Biochemist: The target is a nitroreductase domain-containing protein from Actinomycetota.

Target sequence: MDRMLRPDVSSLTAMRAHRWFTGEPVAEEQLHHVLEAGRWTGSARNRQPWRFVVVRSRAVRRQLAGLGAYAAHLATAPVVIALGVDEETGGEDAQFDAGRAAQNMMLAAHLQGLASCPASFFPAANVDRAGRLCGLAGPWRVRTAISLGHPAAAPAGKSAIPTGRLPLAELVTEITDSPD

Starting minibinder: MKVLKAEDLPPETKERIIREAKEKLSEFYTPPDEVILLDIQVFEYPDGEKFAHLRFKIKGEKFGAVTTGL

Folding the sequences together gives this model.
Amino acid sequence: MDRMLRPDVSSLTAMRAHRWFTGEPVAEEQLHHVLEAGRWTGSARNRQPWRFVVVRSRAVRRQLAGLGAYAAHLATAPVVIALGVDEETGGEDAQFDAGRAAQNMMLAAHLQGLASCPASFFPAANVDRAGRLCGLAGPWRVRTAISLGHPAAAPAGKSAIPTGRLPLAELVTEITDSPD
Amino acid sequence: MKVLKAEDLPPETKERIIREAKEKLSEFYTPPDEVILLDIQVFEYPDGEKFAHLRFKIKGEKFGAVTTGL
């Protein structure tokens, strides 16, 4: 059959954020493919309201990890991709567009056997600090970064973050014509 | 990377990192009534270097966090 020539939707539904890493470096070619997936993401009016900041410095990754309650994995991953977003020119679409790029990058990582996980910075002062750490000024806001690395087993224990998904029927509403 | 237990930290180290983290957070908030420690996570790099990530609940904010070396 021709299944090898078509995208496999199961890859999309199987990908999970994973924030435990071995610490082994990410190959340059693997990182390149991740960044290319981000670069080719569509955006409103093709504004491309993003900049990708590759953070390899252990010191800077640790500082970024202190800017979010769930961001410790930014320090444990060998590479972090911080997302600079131009909220002025990109307007209200800019963060949605950046989310599309982030997801594409995480999917590209997954398809290469890498793990990745997003982290959010909060409050506004920490967003400002993340921007300065990433060398971004002007309109670029750094609200999110993605950790990237080779997966390690998650430690045993309970997570405060719920898992699973709501039933599809609960998530979906259809609007159709009346039979009248 | 190794995940270590925070209870295994020397008591004086734990007290120091909590104090330093609260001082750093106070640059943005009115302490001490607004900063409550939620947890400490401790990590060890393959080369043996350790660091901690501390989470706090902050009045008027949902959370604060700080990383620090050990």
């Amino acid at each position: 059959m021709d299944r090898m020539l078509r995208p496999d939707v199961s890859s999309l539904t199987a990908m999970r954020a994973h924030r435990w890493f071995t610490g082994e470096p990410v190959a340059e070619e693997q990182l390149h493919h991740v960044l290319e997936a981000g670069r080719w993401t569509g955006s409103a009016r093709n504004r491309q309201p993003w900049r990708f900041v590759v953070v390899r410095s252990r010191a800077v990754r640790r500082q970024l990890a202190g800017l979010g309650a769930y961001a410790a994995h930014l320090a444990t991953a060998p590479v972090v991709i911080a997302l600079g977003v131009d909220e002025e020119t990109g307007g209200e679409d800019a963060q949605f567009d950046a989310g599309r790029a982030a997801q594409n990058m995480m999917l590209a990582a997954h398809l290469q056997g890498l793990a990745s996980c997003p982290a959010s910075f909060f409050p506004a002062a920490n967003v400002d600090r993340a921007g300065r750490l990433c060398g971004l000024a002007g309109p670029w806001r750094v609200r999110t970064a993605i950790s990237l690395g080779h997966p390690a087993a998650a430690p045993a224990g309970k997570s405060a973050i719920p898992t699973g998904r709501l039933p599809l029927a609960e998530l979906v509403t259809e609007i159709t014509d009346s039979p009248d | 990377m190794k995940v270590l237990k925070a209870e295994d930290l020397p008591p004086e180290t734990k007290e120091r990192i909590i104090r330093e983290a609260k001082e750093k957070l106070s640059e943005f908030y009115t302490p001490p009534d607004e900063v409550i420690l939620l947890d400490i996570q401790v990590f060890e790099y393959p080369d043996g270097e350790k660091f901690a990530h501390l989470r706090f609940k902050i009045k008027g904010e949902k959370f604060g966090a700080v990383t620090t070396g050990l």

Structural biologist: All the structures and binding effects we discuss are predicted by computation, not measured in a laboratory.

Biochemist: The first mutant combines Q41R, E49I and E61W. Binder E49 forms salt bridges with target R58 and R62, Q41 grazes target A72, and E61 has no steady partner. What happens?

Structural biologist: It comes out far behind the starting design in the prediction, with no reliable placement on the target. Isoleucine cannot balance the arginines' charge, which is a plausible cause, though the other substitutions may contribute.

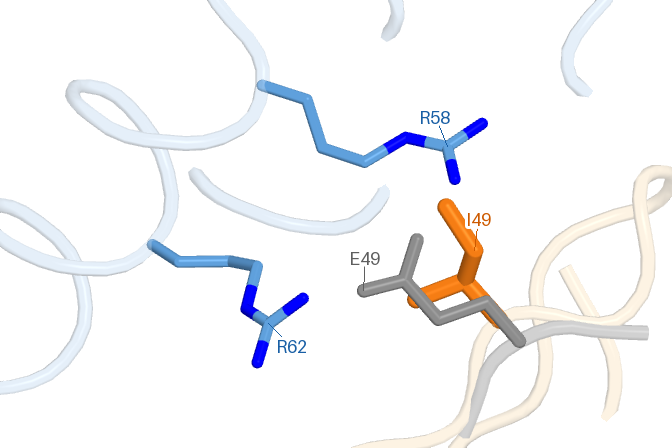
E49I overlaid on the earlier pose, with the old side chain gray, the new one orange, and target R58 and R62 blue. Here and below, any dashes link polar atoms that lie close in one sampled model; the description keeps to bonds found in a majority of the models.

Biochemist: What about T67S? The threonine lies against target R62 and A65 and hydrogen-bonds to the R62 backbone.

Structural biologist: That is computed to be favorable, so this mutant becomes the incumbent, the design to beat. Serine still touches R62, without the hydrogen bond. Binder P46 gains contact with target G23, while binder H53 loses its hydrogen bonds to the target backbone. These contacts don't readily explain the gain.

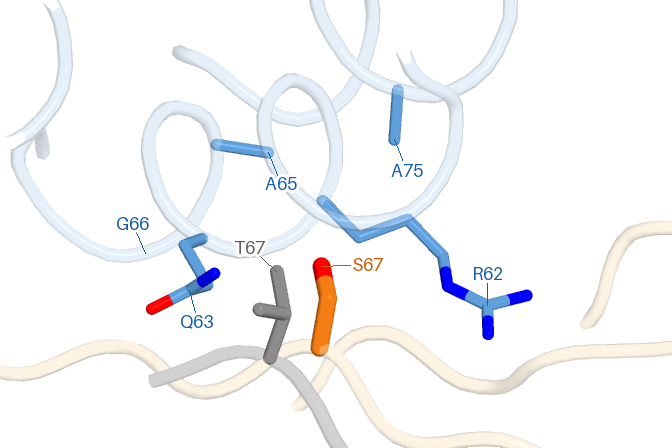
T67S with target R62, A65 and G66.

Biochemist: Binder Y29 sits in a loop and makes no consistent target contact. Does Y29V matter?

Structural biologist: The prediction is about level with the incumbent, so tyrosine stays. Valine finds no partner either, suggesting that the ring contributes little here.

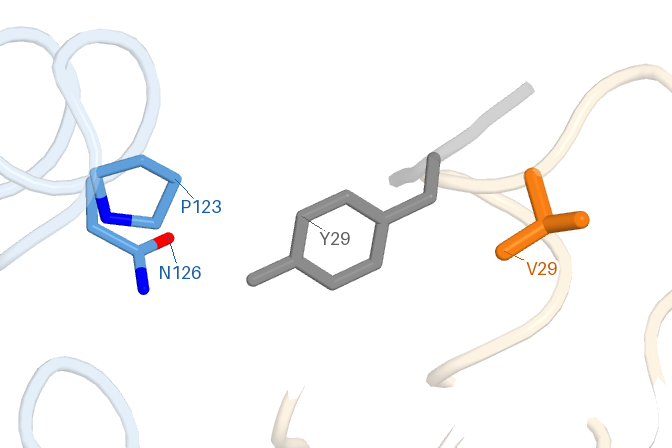
Y29V with target P123 and N126.

Biochemist: On the binder's fourth strand, F63 rests against target A69 and F122. How does F63Y fare?

Structural biologist: It comes out behind in the prediction. Tyrosine only brushes those residues, although binder E27 gains a salt bridge to target R129. The added hydroxyl may be awkward to accommodate on this nonpolar patch in this arrangement.

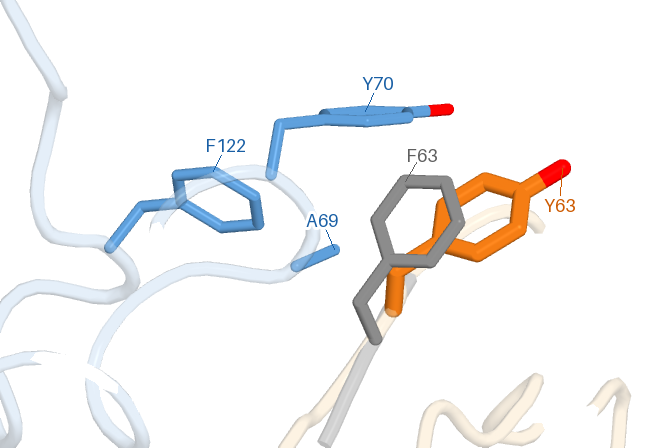
F63Y with target A69, Y70 and F122.

Biochemist: And Q41F, on the second strand, where glutamine just reaches target A72?

Structural biologist: The substitution is computed to be unfavorable. Phenylalanine makes no lasting target contact, so it probably adds hydrophobic surface with nothing to bury it against.

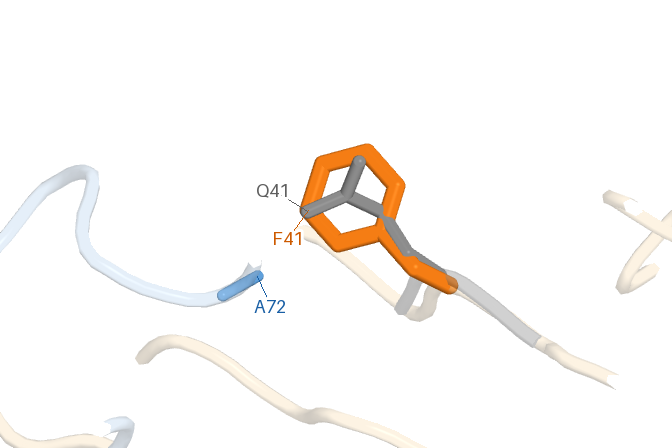
Q41F with target A72.

Biochemist: P46K replaces the loop proline that touches target G23. What is the result?

Structural biologist: This mutant falls behind the incumbent in the prediction. Lysine merely skims target T22 and E24, forming no salt bridge with the glutamate. Trading a compact contact for a flexible side chain may be the cost.

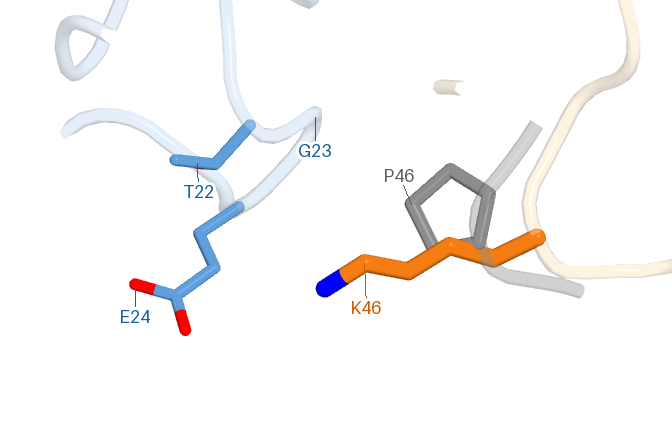
P46K with target T22, G23 and E24.

Biochemist: On the binder's third strand, H53 sits against target A65 and A72. What does H53I do?

Structural biologist: It is computed to be strongly unfavorable. Isoleucine touches the same alanines, but binder F51 loses target T76. Perhaps a flat ring fits this surface better than a branched side chain, though the contacts hardly account for so large a drop.

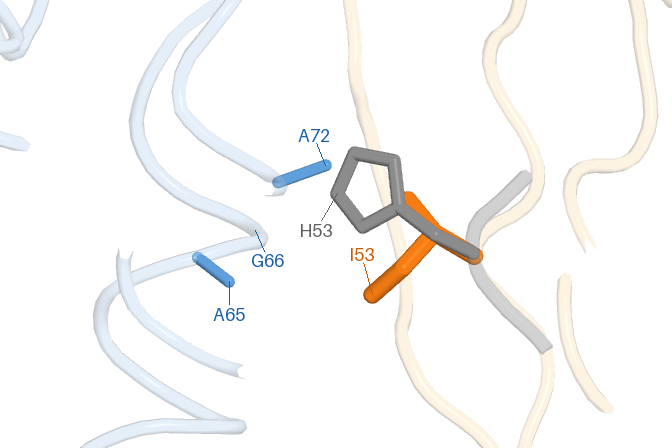
H53I with target A65, G66 and A72.

Biochemist: Suppose H53F, F63Y and G64A come together. H53 touches target A65 and A72, F63 touches target A69 and F122, and G64 has no regular contact.

Structural biologist: The prediction puts that mutant far behind. Both new rings keep the old partners, and F53 adds target G66, while binder S67 loses target R62. The new alanine makes no steady contact. Its methyl group might disturb the fourth strand, but its effect isn't isolated.

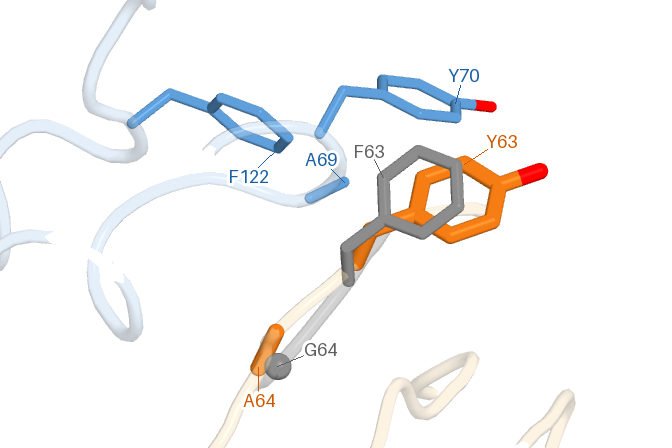
F63Y and G64A with target A69, Y70 and F122.

Biochemist: In the binder's helix, F28 leans on target N126 and R129. How about F28L?

Structural biologist: Leucine comes out behind in the prediction. It makes only glancing contact with target P123, A125 and N126, and binder F63 loses target A69. The smaller side chain probably lacks the ring's reach and breadth.

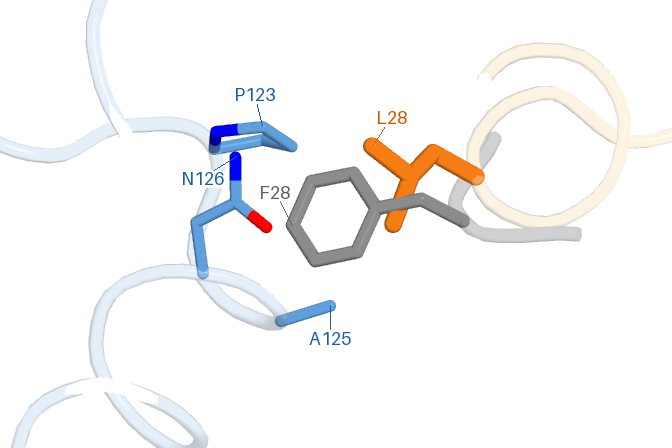
F28L with target P123, A125 and N126, the old binder overlaid on the new pose.

Biochemist: Now take P32G, H53F and F63Y. Binder P32 is a loop residue without a steady partner; H53 meets target A65 and A72, and F63 meets target A69 and F122.

Structural biologist: This mutant comes out far ahead in the prediction and becomes the incumbent, carrying T67S along. F53 now covers target A69 and A72, and Y63 covers target F122 and P123. Binder E27 pairs with target R129, while binder R55 and E61 reach target A69 and F122, respectively.

The same ring substitutions fared very poorly alongside G64A, so context matters. Glycine at 32 may loosen the loop and let the rings settle differently, but no single substitution can take the credit.

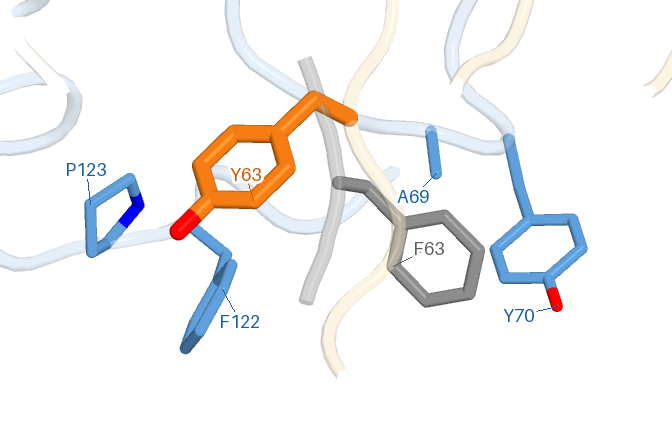
F63Y with target A69, Y70, F122 and P123.

Biochemist: In this incumbent, binder P46 only grazes target T22 and G23. What comes of P46L?

Structural biologist: It is computed to be roughly neutral, and proline stays. Leucine settles against target G23 and E24, but binder M1 loses its backbone hydrogen bond with target F21. The gain and loss may cancel.

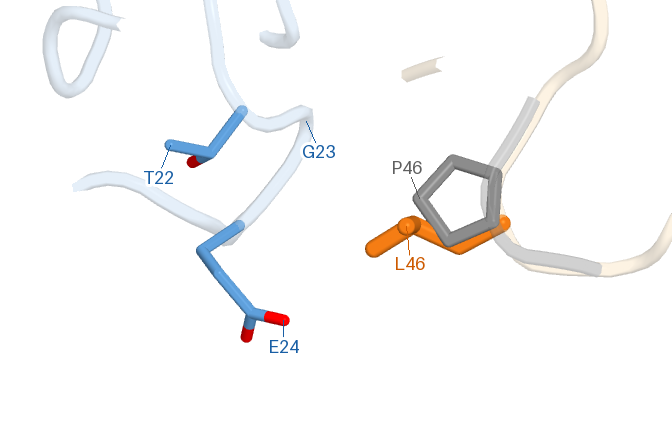
P46L with target T22, G23 and E24.

Biochemist: Binder F51, on the third strand, contacts target R62, A75 and T76. What about F51D?

Structural biologist: That is computed to be unfavorable. Aspartate forms a salt bridge with R62 but gives up A75 and T76, and binder F43 loses target A72. The charge pair apparently cannot replace the ring's nonpolar packing.

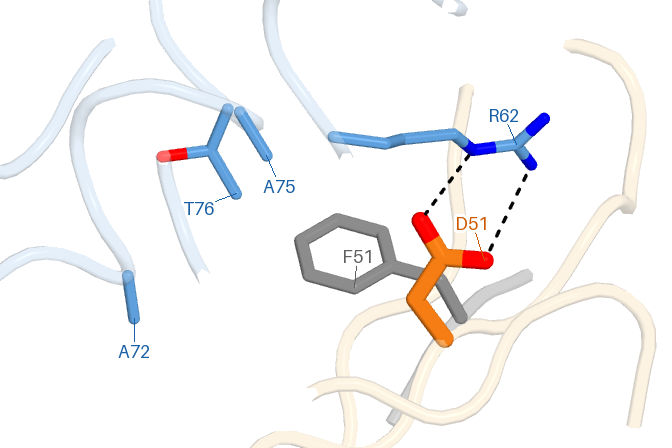
F51D with target R62, A72, A75 and T76.

Biochemist: K62I changes a fourth-strand lysine that hydrogen-bonds to target Y70. How does it compare?

Structural biologist: The prediction is essentially a tie, so lysine remains. Isoleucine lies against target A69 instead, while binder R55 loses that contact. The hydrogen bond seems dispensable, or is offset by the new packing.

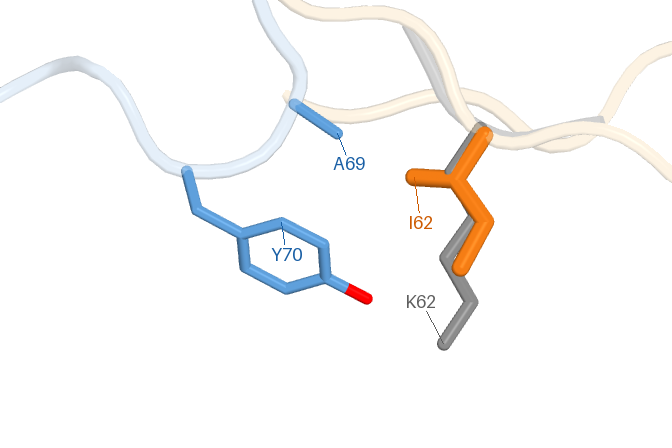
K62I with target A69 and Y70.

Biochemist: Consider F43T, F53Y and R55K. F43 touches target A72 and T76, F53 touches target A69 and A72, and R55 also meets A69.

Structural biologist: Together they are computed to be highly unfavorable, and the binder's position becomes uncertain. Removing one ring and adding a hydroxyl to another could spoil the fit over the target's alanines, but the individual effects can't be separated.

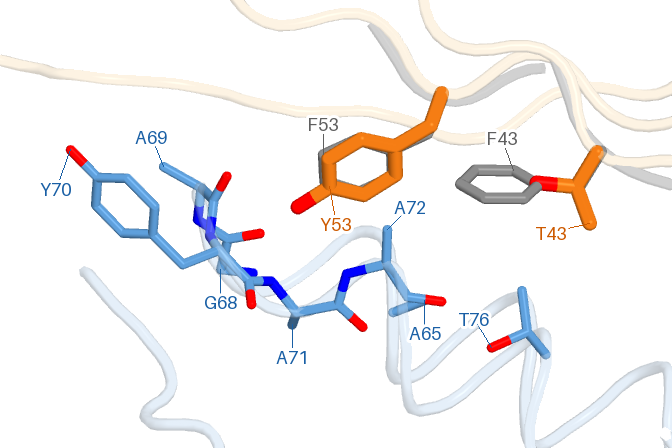
F53Y and F43T overlaid on the earlier pose, with target A65, A69, A72 and T76.

Biochemist: Y63F restores the original residue where tyrosine now contacts target F122 and P123. What follows?

Structural biologist: The mutant comes out about even in the prediction, and the incumbent keeps Y63. Phenylalanine has the same partners, so the hydroxyl appears unnecessary. That points to P32G, H53F or their combination as the source of the earlier gain.

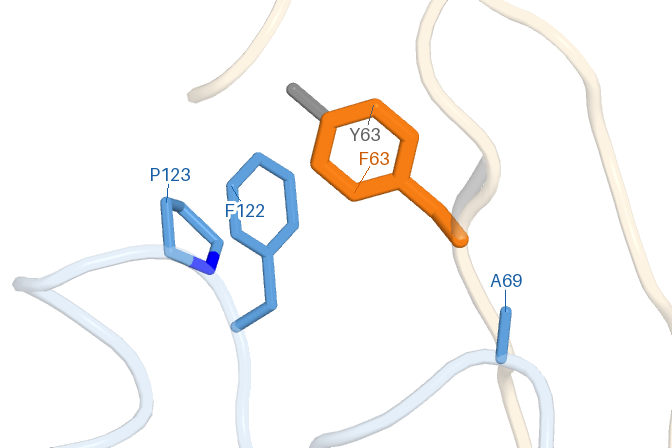
Y63F with target A69, F122 and P123.

Biochemist: What of F28T, D47Q and E61Y? F28 now rests on target P123, A125 and N126, D47 forms a salt bridge with target R58, and E61 touches target F122.

Structural biologist: They come out far behind in the prediction, with no trustworthy bound arrangement to inspect. Losing both the helix's ring and an acidic partner for R58 is a reasonable explanation, though the new tyrosine could also matter.

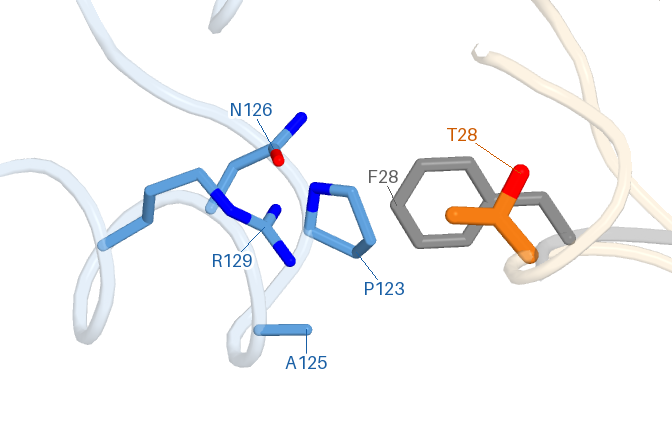
F28T overlaid on the earlier pose, with target P123, A125, N126 and R129.

Biochemist: Another mutant has F28I, E49V and E61G. F28 and E61 start with those same contacts, and E49 pairs with target R58 and R62.

Structural biologist: The computed effect is very unfavorable. I28 retains only target P123, V49 scarcely reaches the arginines, and G61 has no stable contact. Binder V3 also loses target W20 and P155. The penalty probably reflects lost packing and charge pairing together.

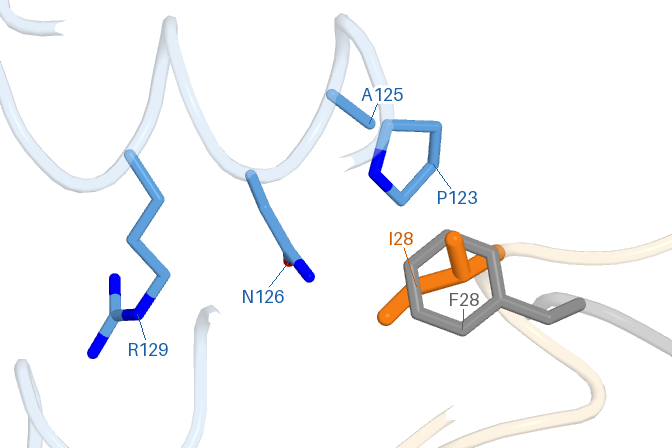
F28I with target P123, A125, N126 and R129.

Biochemist: How do E27R, Y45F and E49L fare? E27 pairs with target R129, and E49 with target R58 and R62. Y45 lies against R58 and hydrogen-bonds to the backbone of target A75.

Structural biologist: In the prediction this mutant lands far behind, without a dependable binding geometry. Arginine at 27 could repel R129, phenylalanine lacks the hydrogen-bonding hydroxyl, and leucine cannot form salt bridges. Any of these might contribute.

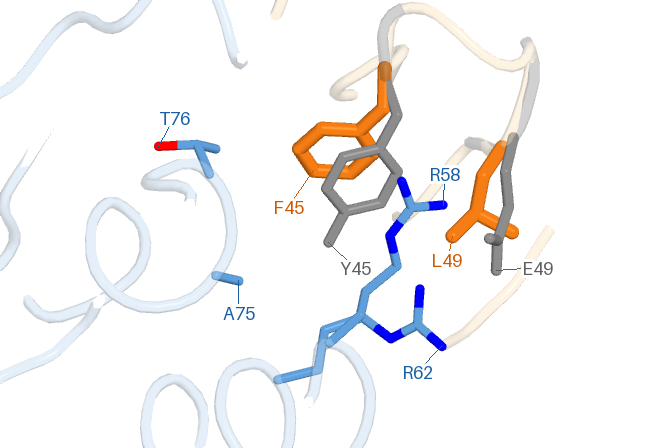
Y45F and E49L overlaid on the earlier pose, with target R58, R62, A75 and T76.

Biochemist: Which design is best overall?

Structural biologist: The incumbent carrying P32G, H53F, F63Y and T67S. It comes out far ahead of the start in the prediction, with a confidently modelled interface.

Its sequence: MKVLKAEDLPPETKERIIREAKEKLSEFYTPGDEVILLDIQVFEYPDGEKFAFLRFKIKGEKYGAVSTGL

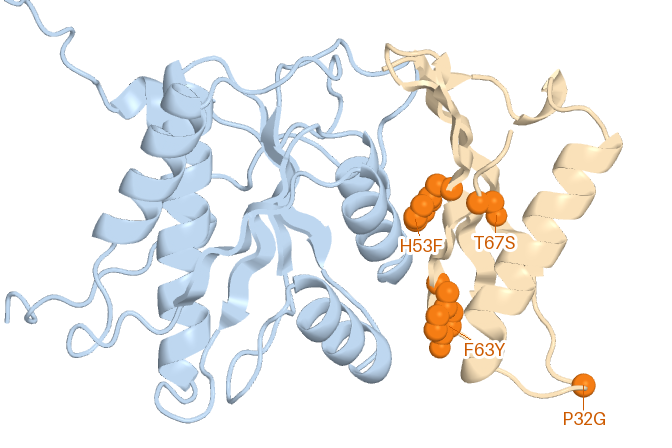
The final complex, with the target pale blue, the binder pale orange and the side chains that differ from the start as orange spheres.

Biochemist: So what does this target want from a binder?

Structural biologist: The predictions favor aromatic rings at binder positions 43, 51 and 53, covering the small side chains of target A69, A72, A75 and T76. They also favor phenylalanine at 28 against target P123, A125 and N126, and either phenylalanine or tyrosine at 63 against target F122 and P123, once G32 and F53 are present. Single substitutions support keeping rings at 28, 51 and 53.

Around those rings, the favored design meets the target's arginines with acids: binder D47 and E49 for R58, E49 for R62, and E27 for R129. Every mutant lacking E49 falls far behind, although each carries other substitutions too. Binder M1 hydrogen-bonds through its backbone to target F21 and T22, binder V3 rests on target W20 and P155, and binder Y45 bonds to the backbone of target A75. Serine is preferred to threonine at binder position 67, for unclear reasons.

The predictions argue against swapping the interface rings for smaller or branched side chains, stripping away the acids, or adding a ring at 41, where it finds no partner. They also favor judging substitutions in context, since positions with no steady target contact, such as binder 32 and 64, may decide whether the same rings fit.